Designing a nanobody against a Pseudonocardia DUF2267 protein

The binder covers a mostly helical surface, edged by loops, on a DUF2267 domain-containing protein from Pseudonocardia sp. All structures and outcomes here are model predictions, and experiments might show different effects on binding.

Target sequence: MDYQDFLKTVQQVAGNPGGHQIEHVACFTLQTLARRISKGETEDLAPRLPEELRSCIEYAGPPEKFDLDDFLQRLQEHLGVDRRVAEKVAKGTFAALWRAGTKEYTDMRAELPEDFQPLLDEAIGVTS

Starting nanobody (VHH): EVQLVESGGGLVQAGGSLRLSCVASGITISGNFMAWYRQPPGNERDWVATIIGRLKFYADSVKGRFTVSRDNAKNTLYLQMNSLEPEDTATYYCWDEAYRIWGQGTLVTVSS

In silico complex, binder last:
């Protein structure tokens, strides 16, 4: 999937969260996701990403276990957005990941806790 | 112990330039998701710029005037601030997302 198609998918779902930041919000969401999943899964996702966004998951830092609430709070704090907007940004980025690679998405979601699964389902639904 | 220490703030006239530094110790920042924030007097902390790997992002209010960069050999993040305006007056903070730590801040005052 090329860069413009990826960002278009994110924007269609997320709306216009802070205007000129769609690349930034996608990148931070990918970084936060890469922090939560295994390095092996991150490596499997990377080839499906546009080249311009691969750095977002390459430099995630030490792996951590955290739940969806913490995931969204990190988005809120870093991006300066409320919870509703953080959910849309996350859903939009997940929708773009689904379009980029359905097998890799499925493998990734298997590593995430149960509380992520409804949002991950919603992301698939918006691409249909 | 892990620390981020900002420096380079000060008093500057409008139209002037400053370069802020954020020196990391106890961690290696090469490639990390790092950001600059600023807190104007009496206001909330606002996002200014982000660097991750080679990618750089800027708030609209600073785009074209500020440049974020990183020197891996010196383990230092920079913010080059040009064409400074009085509304750029703030305490500037460095953040590393991988280790989730803040620096102590450095004050920038832009006089008209």
């Amino acid at each position: 999937m090329d860069y413009q198609d990826f960002l278009k998918t994110v924007q269609q779902v997320a709306g216009n969260p802070g205007g000129h930041q769609i690349e930034h919000v996608a990148c931070f969401t990918l970084q936060t996701l890469a922090r939560r999943i295994s390095k092996g899964e991150t490596e499997d996702l990377a080839p499906r990403l546009p080249e311009e966004l691969r750095s977002c998951i390459e430099y995630a830092g030490p792996p951590e276990k955290f739940d969806l609430d913490d995931f969204l709070q990190r988005l809120q704090e870093h991006l300066g957005v409320d919870r509703r907007v953080a959910e849309k940004v996350a859903k939009g980025t997940f929708a773009a990941l689904w379009r980029a690679g359905t097998k890799e998405y499925t493998d990734m979601r298997a590593e995430l806790p149960e509380d992520f699964q409804p949002l991950l389902d919603e992301a698939i639904g918006v691409t249909s | 112990e892990v620390q981020l220490v900002e420096s380079g703030g000060g008093l500057v006239q409008a139209g002037g330039s400053l370069r802020l530094s954020c020196v990391a110790s106890g961690i290696t920042i090469s490639g990390n998701f790092m950001a600059w924030y600023r807190q104007p007097p009496g206001n909330e902390r606002d996002w200014v710029a982000t660097i991750i790997g080679r990618l750089k992002f800027y708030a609209d209010s600073v785009k074209g005037r500020f440049t974020v960069s990183r020197d891996n050999a010196k383990n230092t993040l920079y913010l080059q601030m040009n064409s400074l305006e009085p509304e750029d007056t703030a305490t500037y903070y460095c953040w590393d997302e991988a280790y989730r730590i803040w620096g102590q801040g450095t004050l920038v005052t832009v006089s008209s």

Numbering runs sequentially along each chain, without an antibody scheme. The target's helices present His24, Cys27, Phe28, Gln31, Arg35 and His78, among others, while Gln21, Tyr59 and Glu64 lie in loops. Each variant is made from the best design so far, the incumbent, and compared with it. Substitutions are always in the binder.

1. Q: What happens with isoleucine in place of Gly31, a CDR1 residue that only grazes the target's Tyr59? A: The variant is predicted to bind more weakly, and the starting design stays. Isoleucine also just grazes Tyr59, so the contacts do not explain the loss. The loop may prefer glycine's backbone freedom.

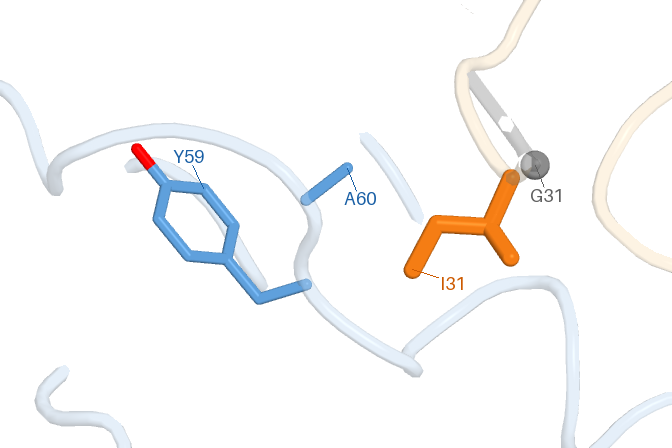
Isoleucine in place of Gly31 near the target's Tyr59 and Ala60, with the old side chain gray, the new one orange and target residues blue. Here and below, any dashes link polar atoms that lie close in one sampled model; the text goes by what most predictions agree on, which may be fewer bonds.

2. Q: What about tyrosine in place of Gly31, with lysine in place of Glu97? In CDR3, Glu97 rests on the target's Phe28, and its backbone hydrogen-bonds to Arg35. A: Predicted affinity falls, and neither is kept. Tyr31 lies against the target's Tyr59, while Lys97 touches Phe28 and Gln31 and hydrogen-bonds to Gln31 and Thr32. However, its backbone bond to Arg35 is gone, and binder Phe33 leaves the target's His78. These losses may outweigh the gains.

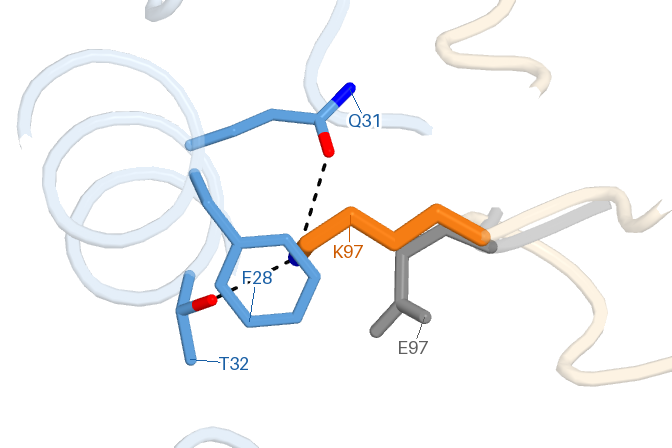
Lysine in place of Glu97, with the target's Phe28, Gln31 and Thr32.

3. Q: How does CDR2 respond to valine in place of Thr50 and tryptophan in place of Gly53? Thr50 touches and hydrogen-bonds to the target's His24, while Gly53 skims Ser55 and Tyr59. A: The variant ranks far lower and is dropped. It cannot be placed reliably on the target. Valine lacks threonine's hydroxyl and tryptophan adds great bulk, so either could be responsible.

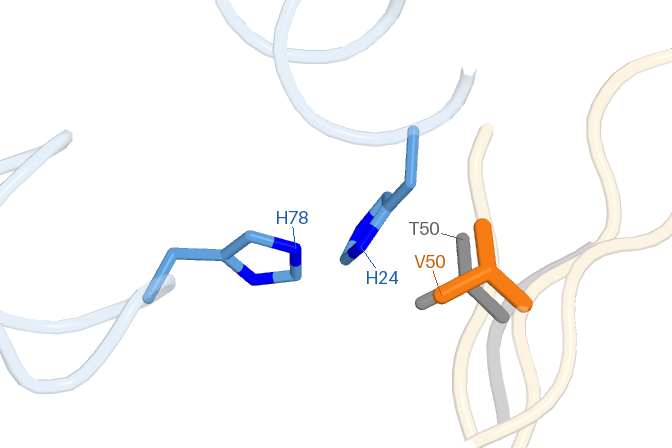
Valine in place of Thr50, with the target's His24 and His78.

4. Q: What follows from asparagine in place of Thr50 and valine in place of Phe57? The CDR2 ring of Phe57 covers the target's Glu23, His24 and Cys27. A: The pair is predicted to be strongly deleterious and is discarded. No dependable complex emerges. Both substitutions alter partners of the target's His24, and valine is probably too small to cover the same patch.

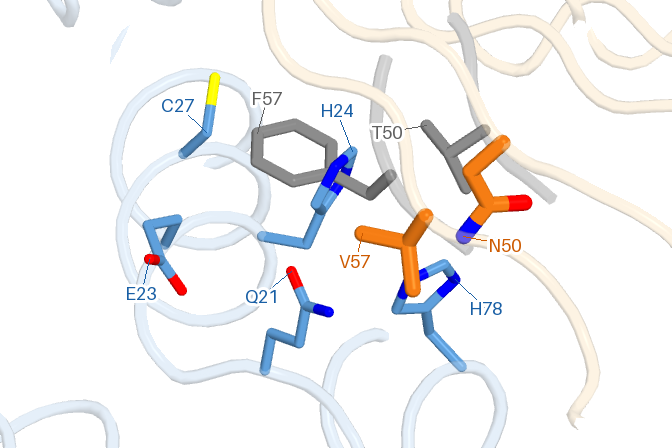
Valine in place of Phe57 and asparagine in place of Thr50, with the target's Gln21, Glu23, His24, Cys27 and His78.

5. Q: What is the effect of lysine in place of both Arg54 and Arg100? Arg54 in CDR2 brushes the target's Ser55. Arg100 in CDR3 forms a salt bridge with the target's Glu77 and leans on the like-charged Arg74. A: This variant ranks lower, leaving the incumbent unchanged. Lys54 still brushes Ser55, but Lys100 has no salt bridge and sits near the target's positive Arg35 and Arg74. Uncompensated repulsion is a plausible cause, although the substitutions are not separated.

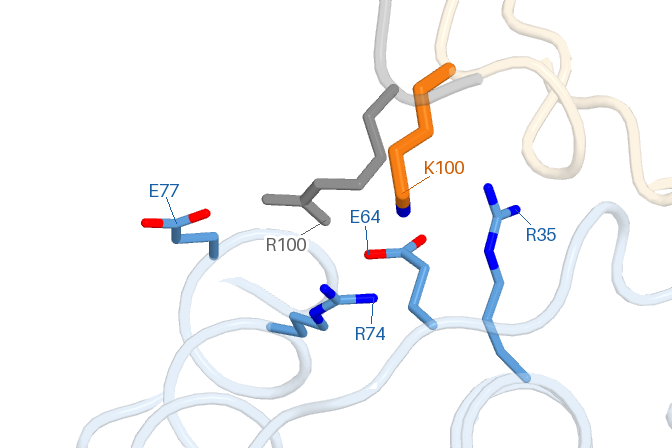
Lysine in place of Arg100, with the target's Arg35, Glu64, Arg74 and Glu77.

6. Q: What about asparagine in place of Leu55 and isoleucine in place of Glu97? Leu55 in CDR2 lies against the target's Glu52 and Ser55, and Glu97 meets Phe28 and Arg35. A: Weaker binding is predicted, so both are set aside. Asn55 touches the target's Cys27 and hydrogen-bonds to Ser55 and the Glu52 backbone, while Ile97 contacts Phe28 and His78. Binder residues 97 and 98 both lose their backbone bonds to the target's Arg35, which may cost more than the new contacts return.

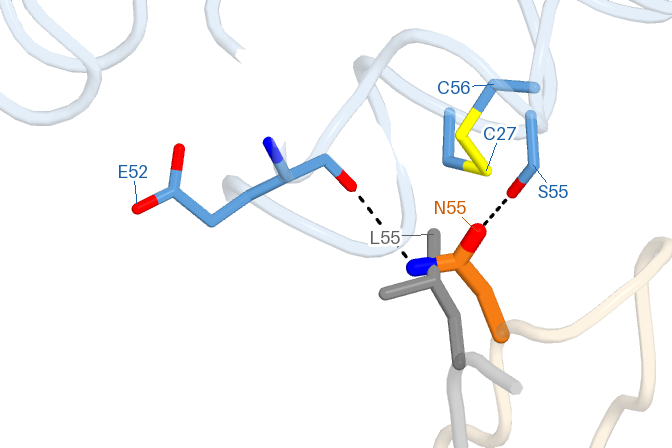
Asparagine in place of Leu55, with the target's Cys27, Glu52, Ser55 and Cys56.

7. Q: How does the design fare with isoleucine in place of Phe33 and glycine in place of Ile52? Phe33 in CDR1 nestles against the target's Phe28, Gln31 and His78, and Ile52 in CDR2 against Gln31, Ser55 and Cys56. A: Predicted affinity falls sharply, and the incumbent stands. The binder's position becomes uncertain. Removing both a ring and a whole side chain probably hollows out the interface.

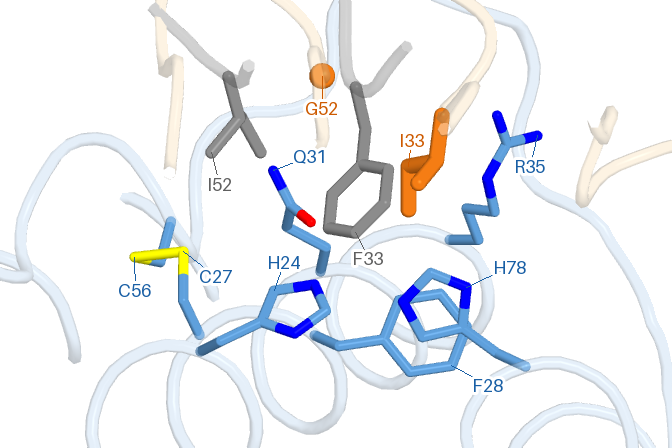
Isoleucine in place of Phe33 and glycine in place of Ile52, with target residues including Phe28, Gln31, Cys56 and His78.

8. Q: What comes of arginine in place of both Phe33 and Tyr99? Phe33 meets the target's Phe28, Gln31 and His78, whereas Tyr99 in CDR3 hardly reaches Arg35. A: The variant ranks far lower and is rejected, with no trustworthy binding arrangement. One new positive charge would face the target's Phe28 and the other its Arg35, and either could be unfavorable.

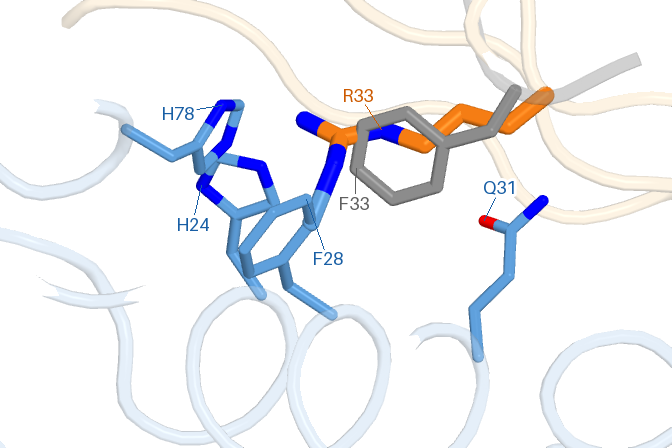
Arginine in place of Phe33, with the target's His24, Phe28, Gln31 and His78.

9. Q: What does leucine in place of Gly53 do alone, where glycine skims the target's Ser55 and Tyr59? A: It is predicted to be strongly deleterious, so glycine stays. As with tryptophan in variant 3, no reliable complex forms in the model. The CDR2 turn may need glycine's flexibility or lack room for a large side chain.

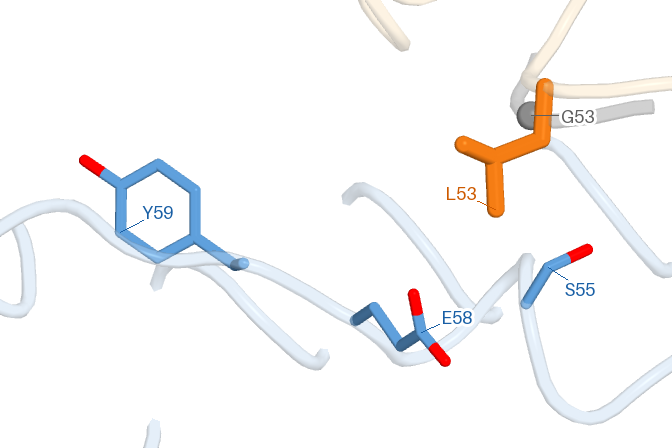
Leucine in place of Gly53, with the target's Ser55, Glu58 and Tyr59.

10. Q: What happens with tyrosine in place of Phe33 and tryptophan in place of Phe57? The first ring contacts the target's Phe28, Gln31 and His78, and the second Glu23, His24 and Cys27. A: The variant is predicted to bind more tightly and becomes the incumbent. Both rings keep their partners. Tyr33 adds hydrogen bonds to the target's His24 and His78, and Trp57 reaches and hydrogen-bonds to Gln21, although binder Thr50 loses His24. Aromatic rings bearing polar groups seem to suit this partly polar surface, but neither substitution can take sole credit.

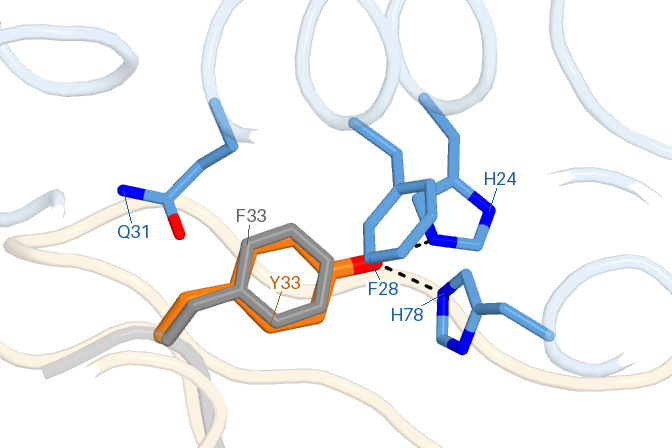
Tyrosine in place of Phe33, with the target's His24, Phe28, Gln31 and His78.

11. Q: What about alanine in place of Leu55 and valine in place of Trp57? Leu55 now only brushes the target's Glu52 and Ser55, while Trp57 spans Gln21, Glu23, His24 and Cys27. A: Predicted affinity drops steeply, and neither is carried forward. The model cannot settle the binder's position. Valine at 57 again accompanies a large loss, suggesting that the ring matters, though shortening Leu55 may contribute.

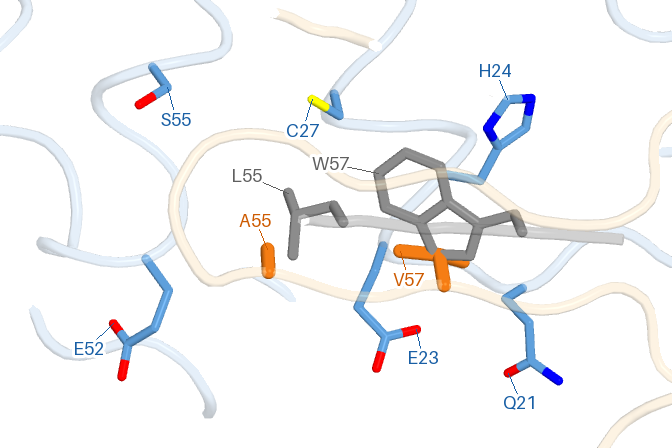
Valine in place of Trp57 and alanine in place of Leu55, with the target's Gln21, Glu23, His24, Cys27, Glu52 and Ser55.

12. Q: What is the effect of tyrosine in place of Ala98, a CDR3 residue whose backbone hydrogen-bonds to the target's Arg35? A: It is predicted to be about neutral, and alanine is retained. Tyr98 keeps that bond, lies on the target's Tyr59 and hydrogen-bonds to the Gly61 backbone, while binder Thr50 regains His24. The contacts do not explain why these additions bring no clear gain.

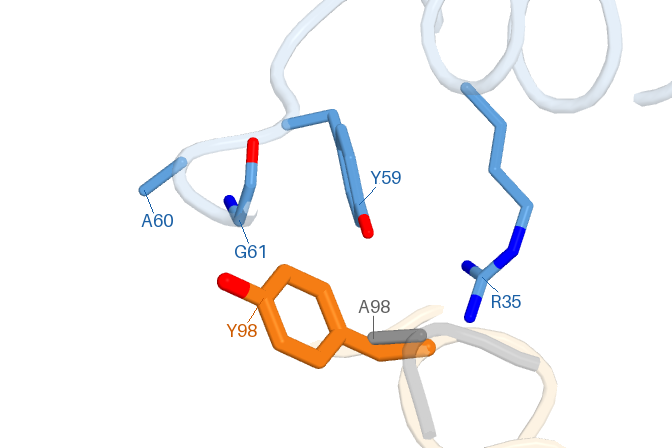
Tyrosine in place of Ala98, with the target's Arg35, Tyr59, Ala60 and Gly61.

13. Q: What follows from isoleucine in place of Lys56 and leucine in place of Glu97? Lys56 in CDR2 has no lasting target contact, and Glu97 meets the target's Phe28 and, through its backbone, Arg35. A: The variant ranks higher and takes over as incumbent. Leu97 rests on the target's Phe28 and Gln31 and keeps the Arg35 bond, unlike lysine or isoleucine earlier. Binder Thr50 also regains His24. A nonpolar side chain that preserves this backbone geometry plausibly suits Phe28. Ile56 makes no steady contact, but an indirect contribution remains possible.

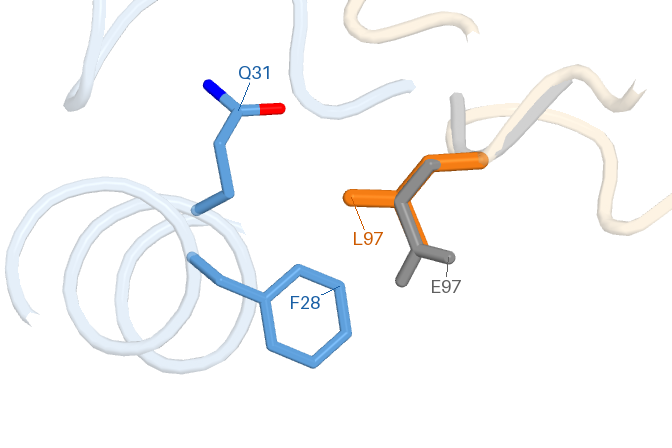
Leucine in place of Glu97, with the target's Phe28 and Gln31.

14. Q: How does the incumbent respond to lysine in place of Tyr33, which contacts the target's Phe28, Gln31 and His78 and hydrogen-bonds to His24 and His78? A: Much weaker binding is predicted, and tyrosine stays. The complex can no longer be modelled with confidence. A flexible, charged chain probably cannot replace the ring, in keeping with the isoleucine and arginine variants.

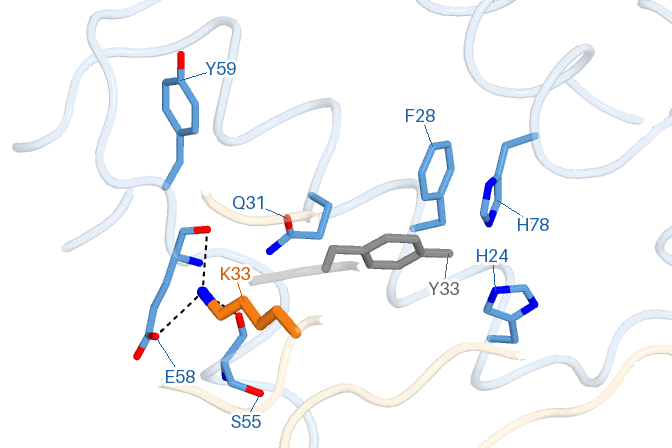
Lysine in place of Tyr33, with target residues including His24, Phe28, Gln31 and His78.

15. Q: What does leucine in place of Ile52 do, where isoleucine now touches the target's Cys27 and Gln31? A: Predicted affinity rises, giving a new incumbent. Leu52 settles against the target's Ser55 and Cys56 instead. Binder framework residue Tyr37 gains a hydrogen bond to the target's His78 backbone, while Trp57 loses its bond to Gln21. Since the two side chains are isomers, shape is the likely reason.

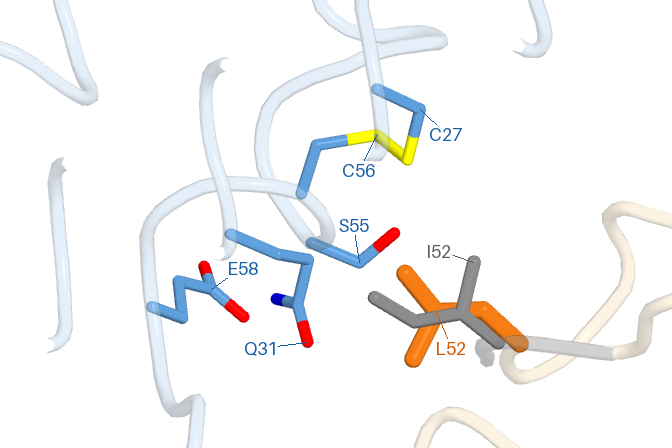
Leucine in place of Ile52, with the target's Cys27, Gln31, Ser55, Cys56 and Glu58.

16. Q: What about valine in place of Leu55, which lightly touches the target's Glu23, Cys27, Glu52, Ser55 and Cys56? A: This ranks far lower, so leucine remains. Valine grazes only Glu23. Leucine's reach may help seat CDR2, which would also fit the asparagine and alanine variants, but such light contacts do not fully explain so large a loss.

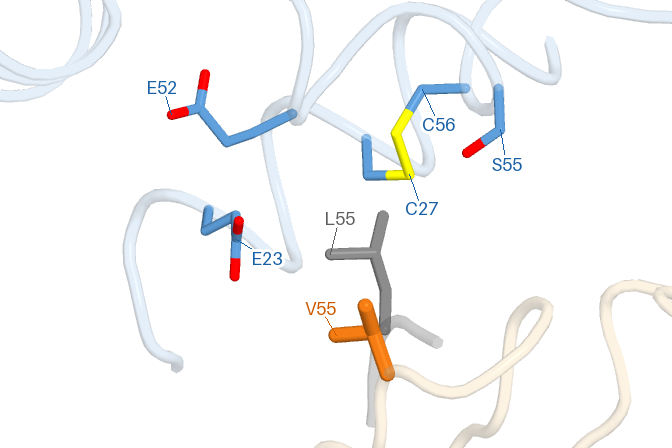
Valine in place of Leu55, with the target's Glu23, Cys27, Glu52, Ser55 and Cys56.

17. Q: What happens with threonine in place of Tyr33 and tryptophan in place of Ala98? Tyr33 engages the target's His24, Phe28, Gln31 and His78, and the Ala98 backbone bonds to Arg35. A: The variant is predicted to bind far more weakly and is dropped. Thr33 makes only a hydrogen bond to the target's Gln31. Trp98 keeps its Arg35 bond and spreads along the target loop from Tyr59 to Pro62, but binder Leu97 loses its own bond to Arg35. Given variant 14, the missing ring at 33 is the likelier cause, though tryptophan may share the blame.

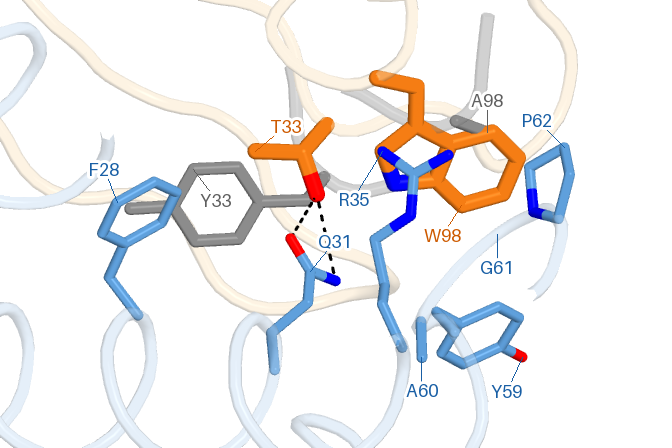
Tryptophan in place of Ala98 and threonine in place of Tyr33, with the target's Phe28, Gln31, Arg35 and Tyr59 to Pro62.

18. Q: What comes of aspartate in place of Leu97 and phenylalanine in place of Arg100? Leu97 meets the target's Phe28, Gln31 and Arg35. Arg100 now leans on Arg35, lies near Arg74 and forms a salt bridge with Glu64. A: Predicted affinity falls sharply, and the incumbent holds. No convincing complex is found. Aspartate offers little nonpolar surface to the target's Phe28, and phenylalanine cannot form a salt bridge, so both may contribute.

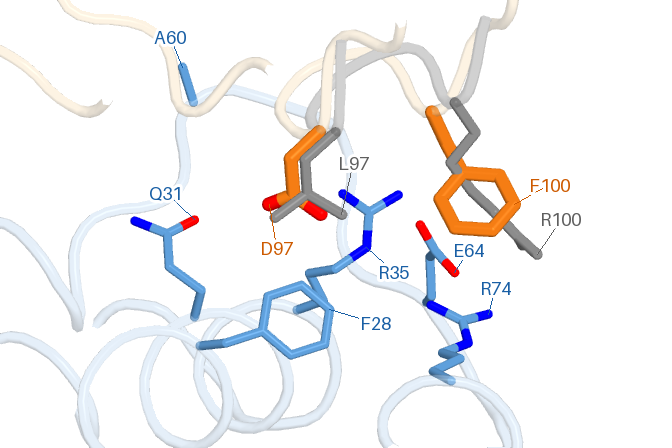
Aspartate in place of Leu97 and phenylalanine in place of Arg100, with target residues including Phe28, Gln31, Arg35, Glu64 and Arg74.

The best design overall is variant 15, which ranks far higher than the start and has a confidently predicted interface. It carries the substitutions Tyr33, Leu52, Ile56, Trp57 and Leu97.

Final sequence: EVQLVESGGGLVQAGGSLRLSCVASGITISGNYMAWYRQPPGNERDWVATILGRLIWYADSVKGRFTVSRDNAKNTLYLQMNSLEPEDTATYYCWDLAYRIWGQGTLVTVSS

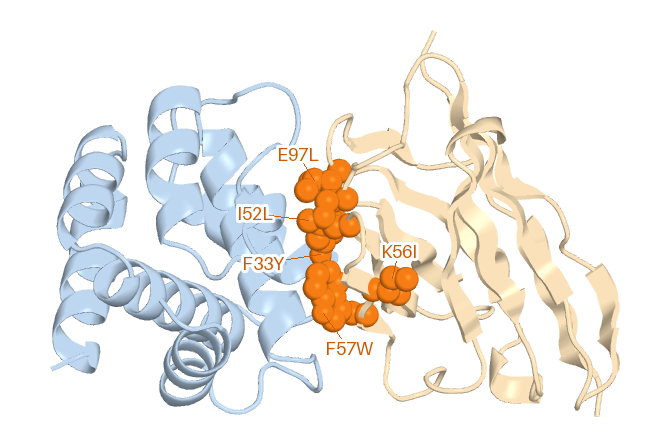
The whole final complex, with the target pale blue, the binder pale orange and the side chains that differ from the start as orange spheres.

For this target, the predictions favor aromatic rings with hydrogen-bonding groups at binder positions 33 and 57. Tyr33 lies against the target's Phe28, Gln31 and His78 and bonds to His24 and His78, while Trp57 covers Gln21, Glu23, His24 and Cys27. Around them, binder Tyr37 and Trp95 engage the target's His78, and Trp47 and Thr50 engage His24.

The predictions also favor leucine at 52 against the target's Ser55 and Cys56, leucine at 55 despite its light contacts, and leucine at 97 against Phe28 and Gln31, although that last substitution is never tested alone. The better designs keep the backbone bonds from binder residues 97 and 98 to the target's Arg35, and keep arginine at 100, which in the final design pairs with the target's Glu64.

They disfavor losing the ring at 33 or 57, shortening Leu55, and putting bulky side chains in place of Gly31 or Gly53. Extra contact with the target's Tyr59 loop brings no predicted gain in these variants.